# Replacing side chains in a minibinder against an Mrr-like domain protein

The target was a bacterial restriction system protein containing an Mrr-like N-terminal domain.

Target sequence: MKKTDLPDLVIEALRHLGGQDEIVPIARYIWERYEAQLKASGDLYYTWQYDIRWAAQKLQDSGTLLKTRRGARSIWKLT

Starting binder sequence: MRLSRRQRRRLVRRFRRARRRARRRGMSVDQLIADVAGDFAEEIEDAGEDDYSDERTEDLLDAAKEVLQ

Co-folded model of the target and the binder:
Amino acid sequence: MKKTDLPDLVIEALRHLGGQDEIVPIARYIWERYEAQLKASGDLYYTWQYDIRWAAQKLQDSGTLLKTRRGARSIWKLT
Amino acid sequence: MRLSRRQRRRLVRRFRRARRRARRRGMSVDQLIADVAGDFAEEIEDAGEDDYSDERTEDLLDAAKEVLQ
């Protein structure tokens, strides 16, 4: 698994969670399903939690995801 | 944009503390290092710093590798 695979996983997580959620549930979904692959991916094992935020930024840049807020918490929403 | 020297030093110190804790408690060093990196990412996001670049990922990884080897 590589950093560039993460945008698709963020989309998958958001679809599962009903189209929008906070970051912790999104990260939990990815970990619960991809833990073995993340652990086997070398450098990505250490950076993937940071890199899903990079992925969300790429998705927003392309118009696929909108970052909003609920109070102090970031909400990622599929457009 | 890259991490500042201050951010990088702070991150290395946090990774070193995590490594000591893992060794003392018989836990996976790799997992606790990954956990600290996740905490750092959350702090960046909570501060509203939405500048996630490849260079910052490289700096984060470099800091982790400094402590792993």

All structures, and every verdict on whether a replacement helped or hurt binding, were computed rather than measured.

## Candidate 1: Q31N/D54A

Weaker binding to the target was computed for Q31N/D54A. The binder's N31 kept the hydrogen bond that glutamine had made to target Y45, but A54 gave up the aspartate's salt bridge with target K3 and hydrogen bond to target W54. Losing those polar links was a plausible cost, although contacts also shifted elsewhere and neither replacement was tested alone. The starting sequence remained the working design.

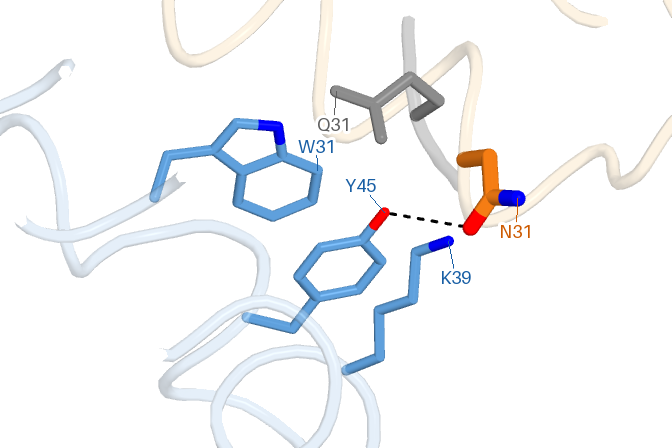
Binder Q31N is shown with the old side chain in gray, the new one in orange, and target W31, K39 and Y45 in blue. The close-ups each come from a single predicted structure, whose polar contacts are dashed; the discussion ignores those that don't recur across predictions.

## Candidate 2: D50E

The prediction for D50E placed it below the working design. In a binder loop, D50 had formed a salt bridge with target K67, whereas E50 only grazed target Q57. Binder E45 lost its bridge to the same lysine. Keeping the charge evidently did not guarantee keeping the partner once the side chain grew by one carbon.

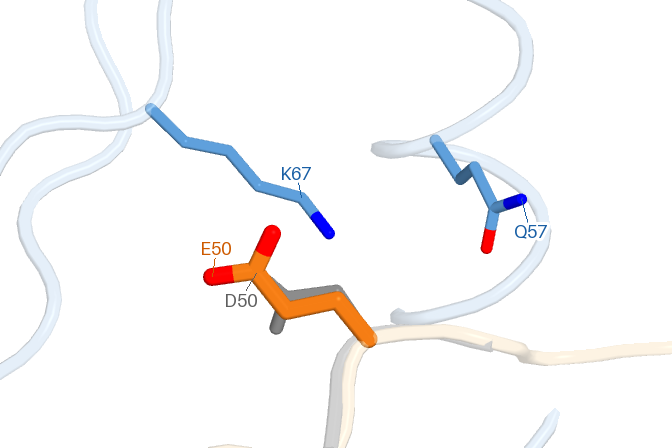
Binder D50E is shown with target Q57 and K67.

## Candidate 3: D30N/L68H

With D30N/L68H present, the binder's hold was predicted to loosen greatly. Binder D30 had rested against target Y45 and Y46 and hydrogen-bonded to the latter, which binder L68 also touched. The candidate could not be placed reliably, so its new contacts were unknown. Disturbing two partners of one tyrosine may have been too much.

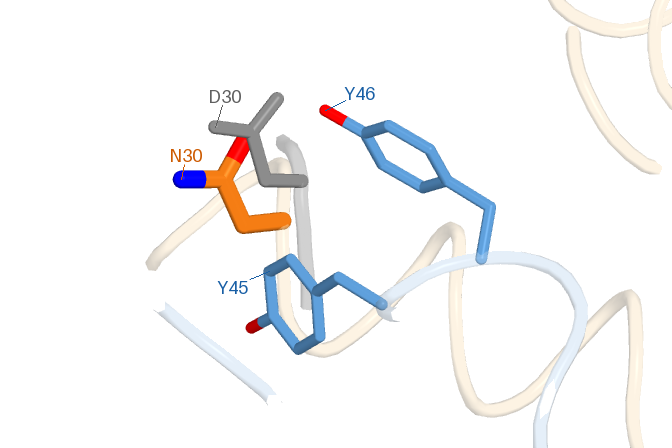
Binder D30N, laid onto the earlier design's pose, is shown with target Y45 and Y46.

## Candidate 4: A41L/D54E

Computed binding was much weaker for A41L/D54E. The binder's small A41 had fitted against target Y50 and R53, while its D54 had engaged target K3 and W54. Both replacements lengthened side chains at the interface, which suggested crowding, but no trustworthy model of the complex emerged to check that idea.

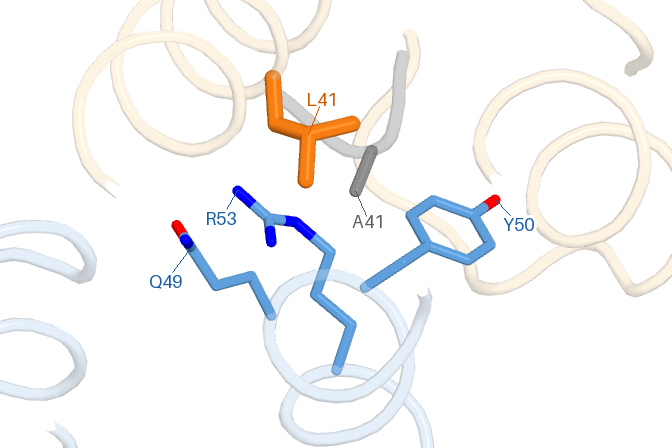
Binder A41L is shown with target Q49, Y50 and R53.

## Candidate 5: R19K/L32A

Modelling placed R19K/L32A above the working design. Neither binder position, 19 in the first helix or 32 in the second, made lasting contact with the target before or after. Elsewhere, binder Q31 gained packing against target Y45, and binder E45 lost its salt bridge with target K67. These contacts did not clearly explain the improvement. Both replacements were carried into the working design.

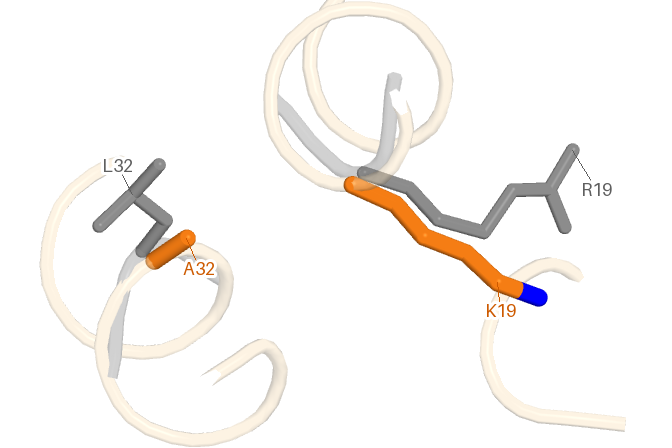
Binder R19K/L32A is shown, with no target residue near enough to draw.

## Candidate 6: D54Y/L61Y

Given D54Y/L61Y, the binder's grip was expected to slacken sharply. In the binder's third helix, Y54 lay against target K3 but could not reproduce the aspartate's salt bridge. Binder Y61 touched target D43 and Y46, where leucine had touched D43 and T47, and binder K65 lost its bridge to target D43. Aromatic bulk seemed a poor exchange for these charge pairs, though the blame could not be divided.

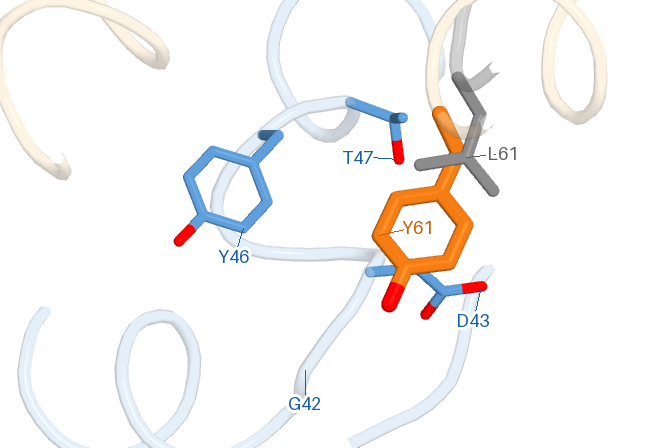
Binder L61Y is shown with target G42, D43, Y46 and T47.

## Candidate 7: A34F

For A34F, the computation gave much weaker binding. In the binder's second helix, A34 had nestled against target Y45 and Y46. Phenylalanine kept the backbone hydrogen bond to target Q49 but lay against target W48 and Q49 instead, and binder Q31 lost its contacts with target Y45. The ring was probably too large for the space that a methyl group had filled.

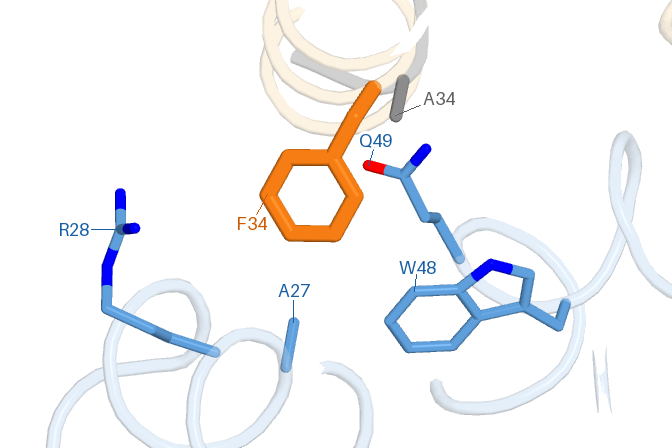
Binder A34F is shown with target A27, R28, W48 and Q49, the old binder laid onto the new pose.

## Candidate 8: D30L/E42Y

D30L/E42Y fell below the working design in predicted binding. Binder L30 merely brushed target Y45 and Y46 and could not supply the aspartate's hydrogen bond. Binder Y42 reached target V24 and hydrogen-bonded to target Q49, where glutamate had only skimmed target R53. The added contacts apparently did not repay the losses around the target's tyrosines.

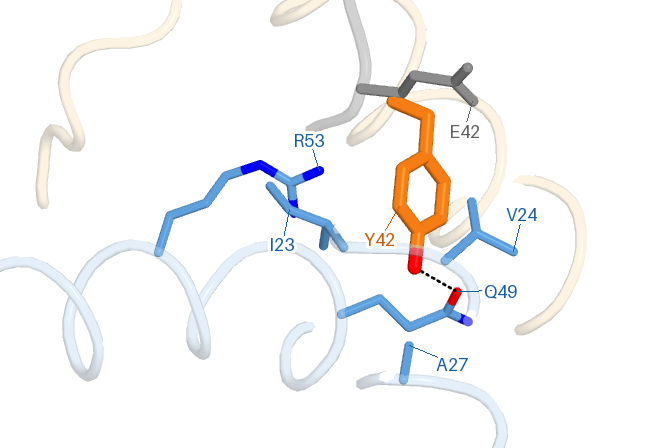
Binder E42Y is shown with target I23, V24, A27, Q49 and R53.

## Candidate 9: D30Y/A34F

With D30Y/A34F in place, the modelled hold loosened greatly. Binder D30 and A34, a helical turn apart, had both met target Y45 and Y46. No dependable arrangement was found with rings at both positions. A34F had already done badly alone, and adding D30Y did not rescue it.

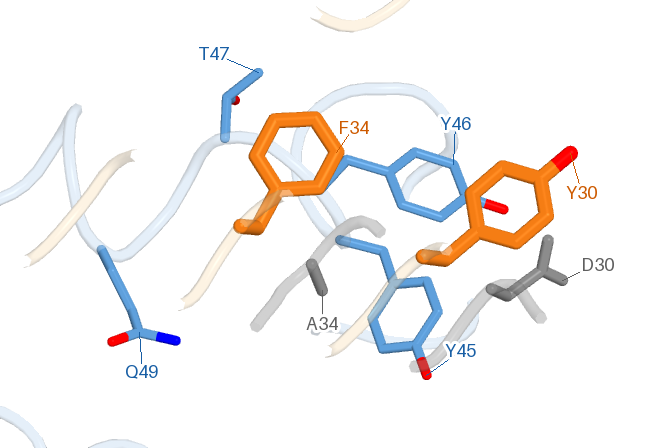
Binder D30Y/A34F is shown with target Y45, Y46, T47 and Q49.

## Candidate 10: D30S/I33T

Much weaker binding was computed for D30S/I33T. Both new binder residues still touched target Y46, and S30 even kept the hydrogen bond, but binder positions 30 and 31 no longer packed against target Y45. Such modest contact changes did not fully explain so large a drop. The lost charge at 30 or the reduced nonpolar surface at 33 may have mattered.

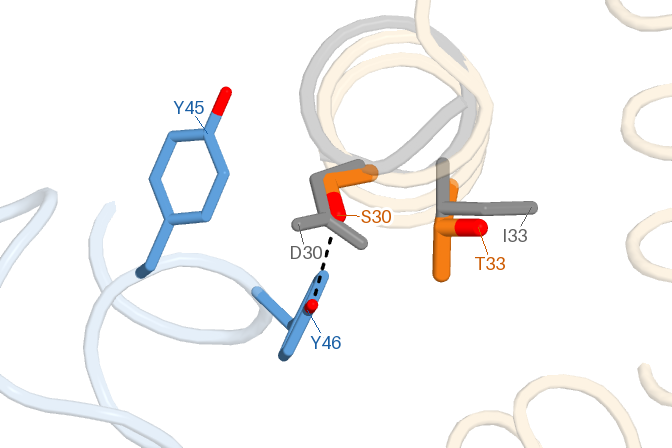
Binder D30S/I33T is shown with target Y45 and Y46.

## Candidate 11: A41Q/S53V

The prediction put A41Q/S53V far below the working design. Binder A41 had sat against target Y50 and R53, and S53, in the binder's loop, had lightly touched the same tyrosine. Extra bulk at both places may have obstructed that ring, but the modelled placement was too uncertain to reveal new contacts.

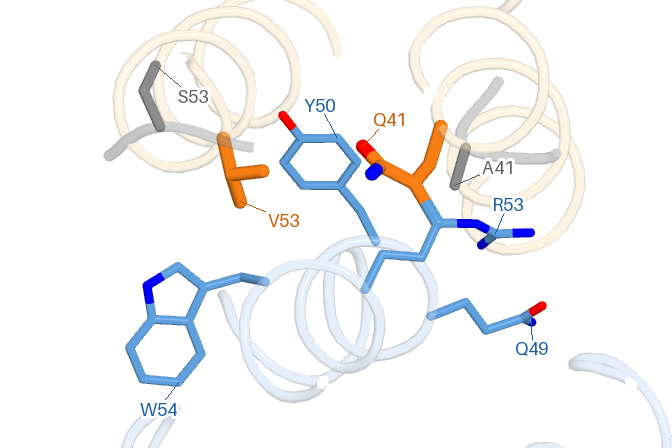
Binder A41Q/S53V is shown with target Q49, Y50, R53 and W54.

## Candidate 12: A41I

Once A41I was present, the binder's hold was predicted to loosen. Isoleucine kept the alanine's contact with target Y50 but not with target R53. Binder F40 also left target Y50, and binder E45 lost its packing with target I23 and hydrogen bond to target S74. New polar contacts formed, yet the branched side chain seemed to have unsettled the second helix's fit.

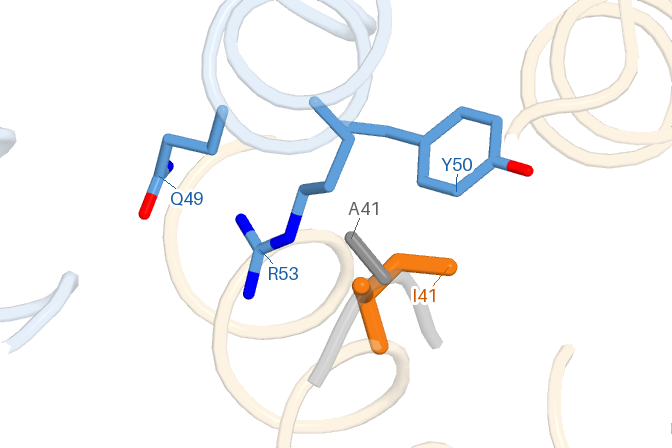
Binder A41I is shown with target Q49, Y50 and R53.

## Candidate 13: Q31R/A34I

Computed binding for Q31R/A34I was far weaker. Binder R31 abandoned the glutamine's packing and hydrogen bond with target Y45 and made only glancing contact with target W31. Binder I34 stayed against target Y45 and Y46 but lost the backbone hydrogen bond to target Q49. Either enlargement could have spoiled the close approach of this helical turn.

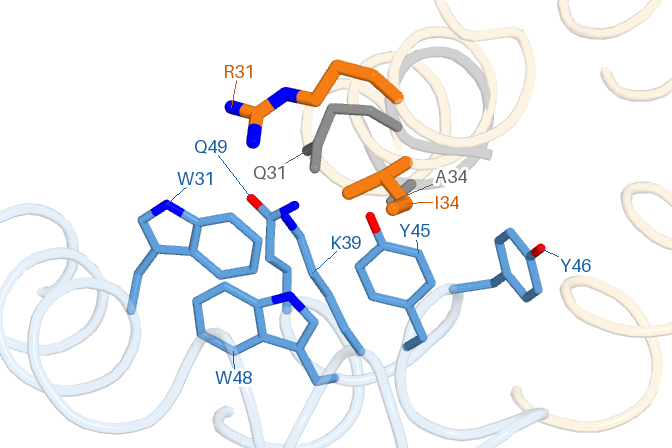
Binder Q31R/A34I is shown with target W31, K39, Y45, Y46, W48 and Q49.

## Candidate 14: Q31E/A41L

Modelling ranked Q31E/A41L far beneath the working design. Binder E31 left target Y45 for a salt bridge with target K39, while binder L41 met target Q49 and Y50 instead of Y50 and R53. Binder D30 also stopped packing against target Y45 and Y46. New charge pairs apparently could not make up for a poorer fit around those tyrosines.

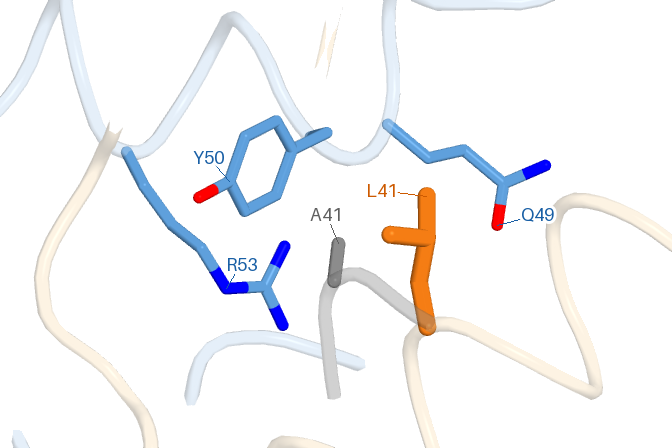
Binder A41L is shown with target Q49, Y50 and R53.

## Candidate 15: D30F/L60M

With D30F/L60M, the binder's grip was expected to weaken severely. Binder F30 still lay against target Y45 and Y46 but offered no hydrogen bond. Binder M60 kept the leucine's contact with target Y50 and added target T47, while nearby binder T57 lost its hydrogen bonds to target K3 and D51. Polar losses at either site may have outweighed the extra packing.

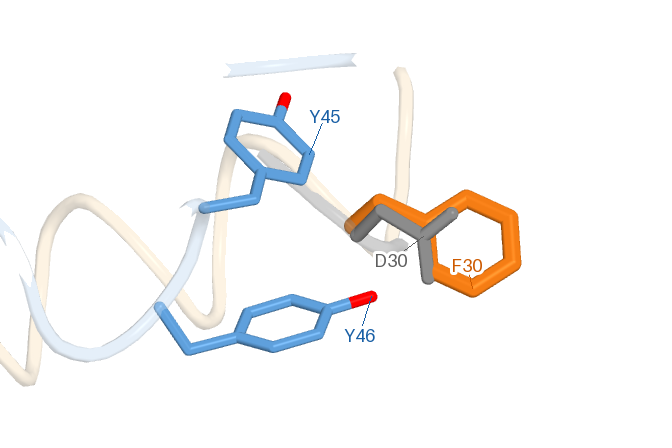
Binder D30F is shown with target Y45 and Y46.

## Candidate 16: A37W/T57Y

The computation gave much weaker binding for A37W/T57Y. Binder A37 had scarcely reached target Y46, whereas tryptophan spread across target Y46, T47 and Y50. Binder Y57 also pressed on target T47 and Y50, giving up the threonine's hydrogen bonds to target K3 and D51. Two large rings probably overfilled this patch, consistent with contacts lost by binder A34, F40 and E45.

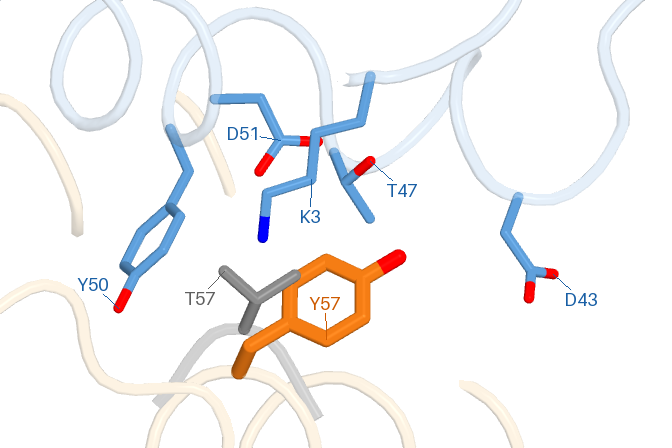
Binder T57Y is shown with target K3, D43, T47, Y50 and D51.

## Candidate 17: A41Q

On its own, A41Q landed far below the working design in predicted binding. Like isoleucine, glutamine touched target Y50 but lost target R53, and binder F40 again came away from that tyrosine. Binder T57 also lost its hydrogen bond to target K3. With both polar and nonpolar replacements faring poorly, size was the likeliest constraint at position 41.

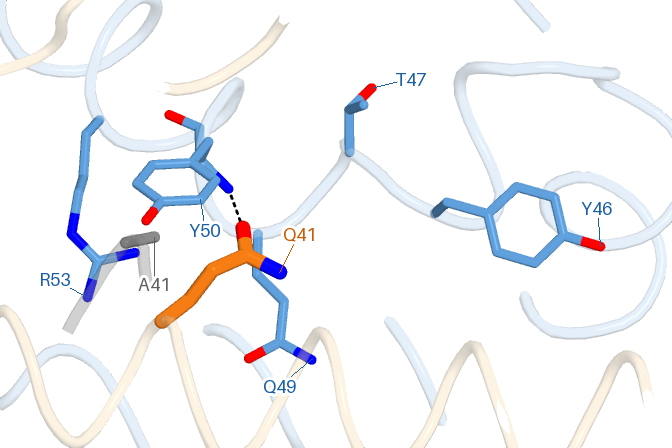
Binder A41Q is shown with target Y46, T47, Q49, Y50 and R53.

## Candidate 18: D50E/T57S

With D50E/T57S present, the binder's hold was predicted to tighten. Binder S57 kept the hydrogen bond to target D51, dropped the one to target K3, and packed against target Y50 instead of T47. Binder L60 picked up target T47, and binder E45 gained a salt bridge with target R53. Removing the threonine's methyl group may have let the helix settle differently.

Binder E50 only grazed target Q57, as in candidate 2, but by now D50 had no salt bridge left to lose. That may have made D50E easier to tolerate, although the changed background prevented crediting either replacement alone. Both entered the working design.

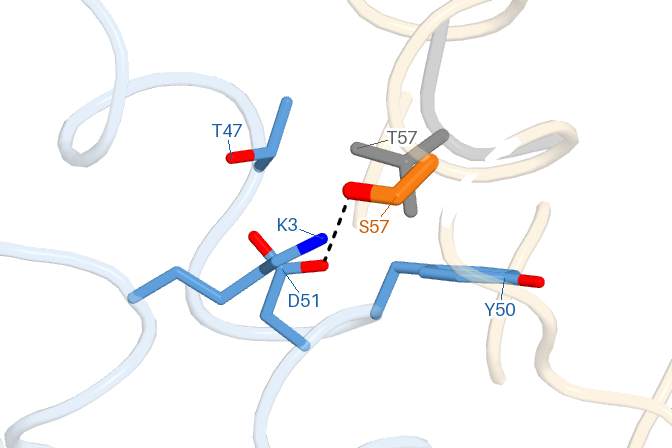
Binder T57S is shown with target K3, T47, Y50 and D51.

## Candidate 19: A37V

Tighter binding to the target was computed for A37V. Where alanine had hardly reached target Y46, valine packed against it. Binder L61 also gained contact with that ring, and binder S53 gained a backbone hydrogen bond to target Y50, though binder L60 left target T47. Valine seemingly filled a small gap without the crowding suspected in the tryptophan-bearing candidate. It joined the working design.

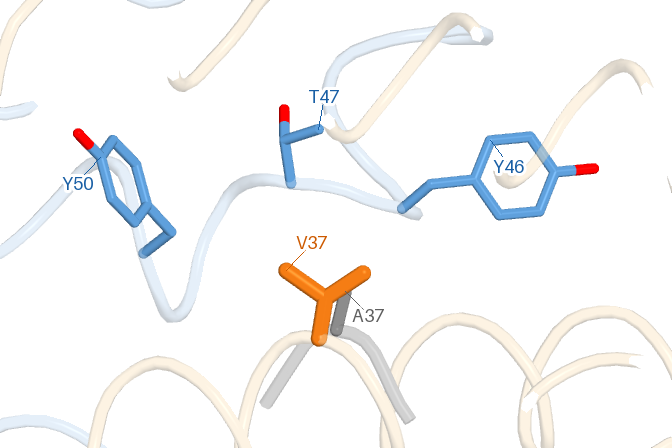
Binder A37V is shown with target Y46, T47 and Y50.

## The resulting design

The best design overall was candidate 19, which carried R19K/L32A/A37V/D50E/T57S. Its predicted binding was far better than that of the starting sequence, and its interface was modelled with confidence.

Final binder sequence: MRLSRRQRRRLVRRFRRAKRRARRRGMSVDQAIADVVGDFAEEIEDAGEEDYSDERSEDLLDAAKEVLQ

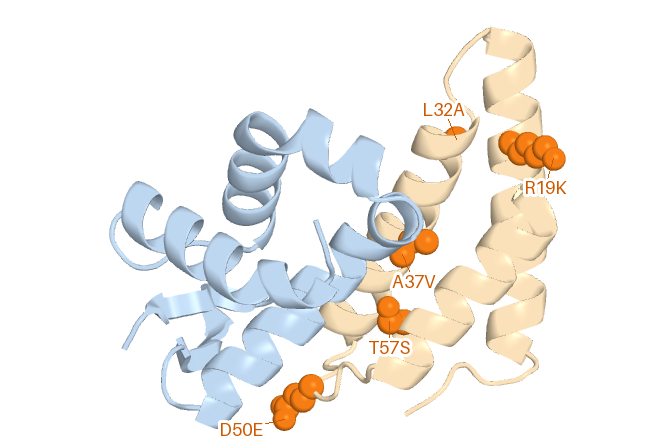
The whole final complex is shown with the target in pale blue, the binder in pale orange, and side chains that differ from the start as orange spheres.

## What this target wants from a binder

The predictions favored a close fit around the target's Y45, Y46 and Y50. On the binder's second helix, that meant aspartate at 30 and glutamine at 31, combining packing with hydrogen bonds to the first two tyrosines. It also meant alanine at 34 and 41, where room appeared scarce, and moderately sized nonpolar side chains at 33 and 37. Binder L61 and L68 completed the cover of target Y46, while binder Y52, R56 and L60 lay against target Y50. At binder position 57, the best designs had a small hydroxyl side chain bonded to target D51.

The favored design also matched the target's charges, pairing binder E45 with target R53 and K67, binder D54 with target K3, and binder K65 with target D43. Single replacements gave the clearest support for the size preferences at 34, 37 and 41, while the other preferences rested on paired replacements or modelled contacts alone.

The predictions argued against enlarging binder positions 34 or 41, giving up the aspartates at 30 or 54, and introducing large aromatic side chains into the interface. They favored filling a gap by a small step while leaving the neighboring fit and hydrogen bonds intact.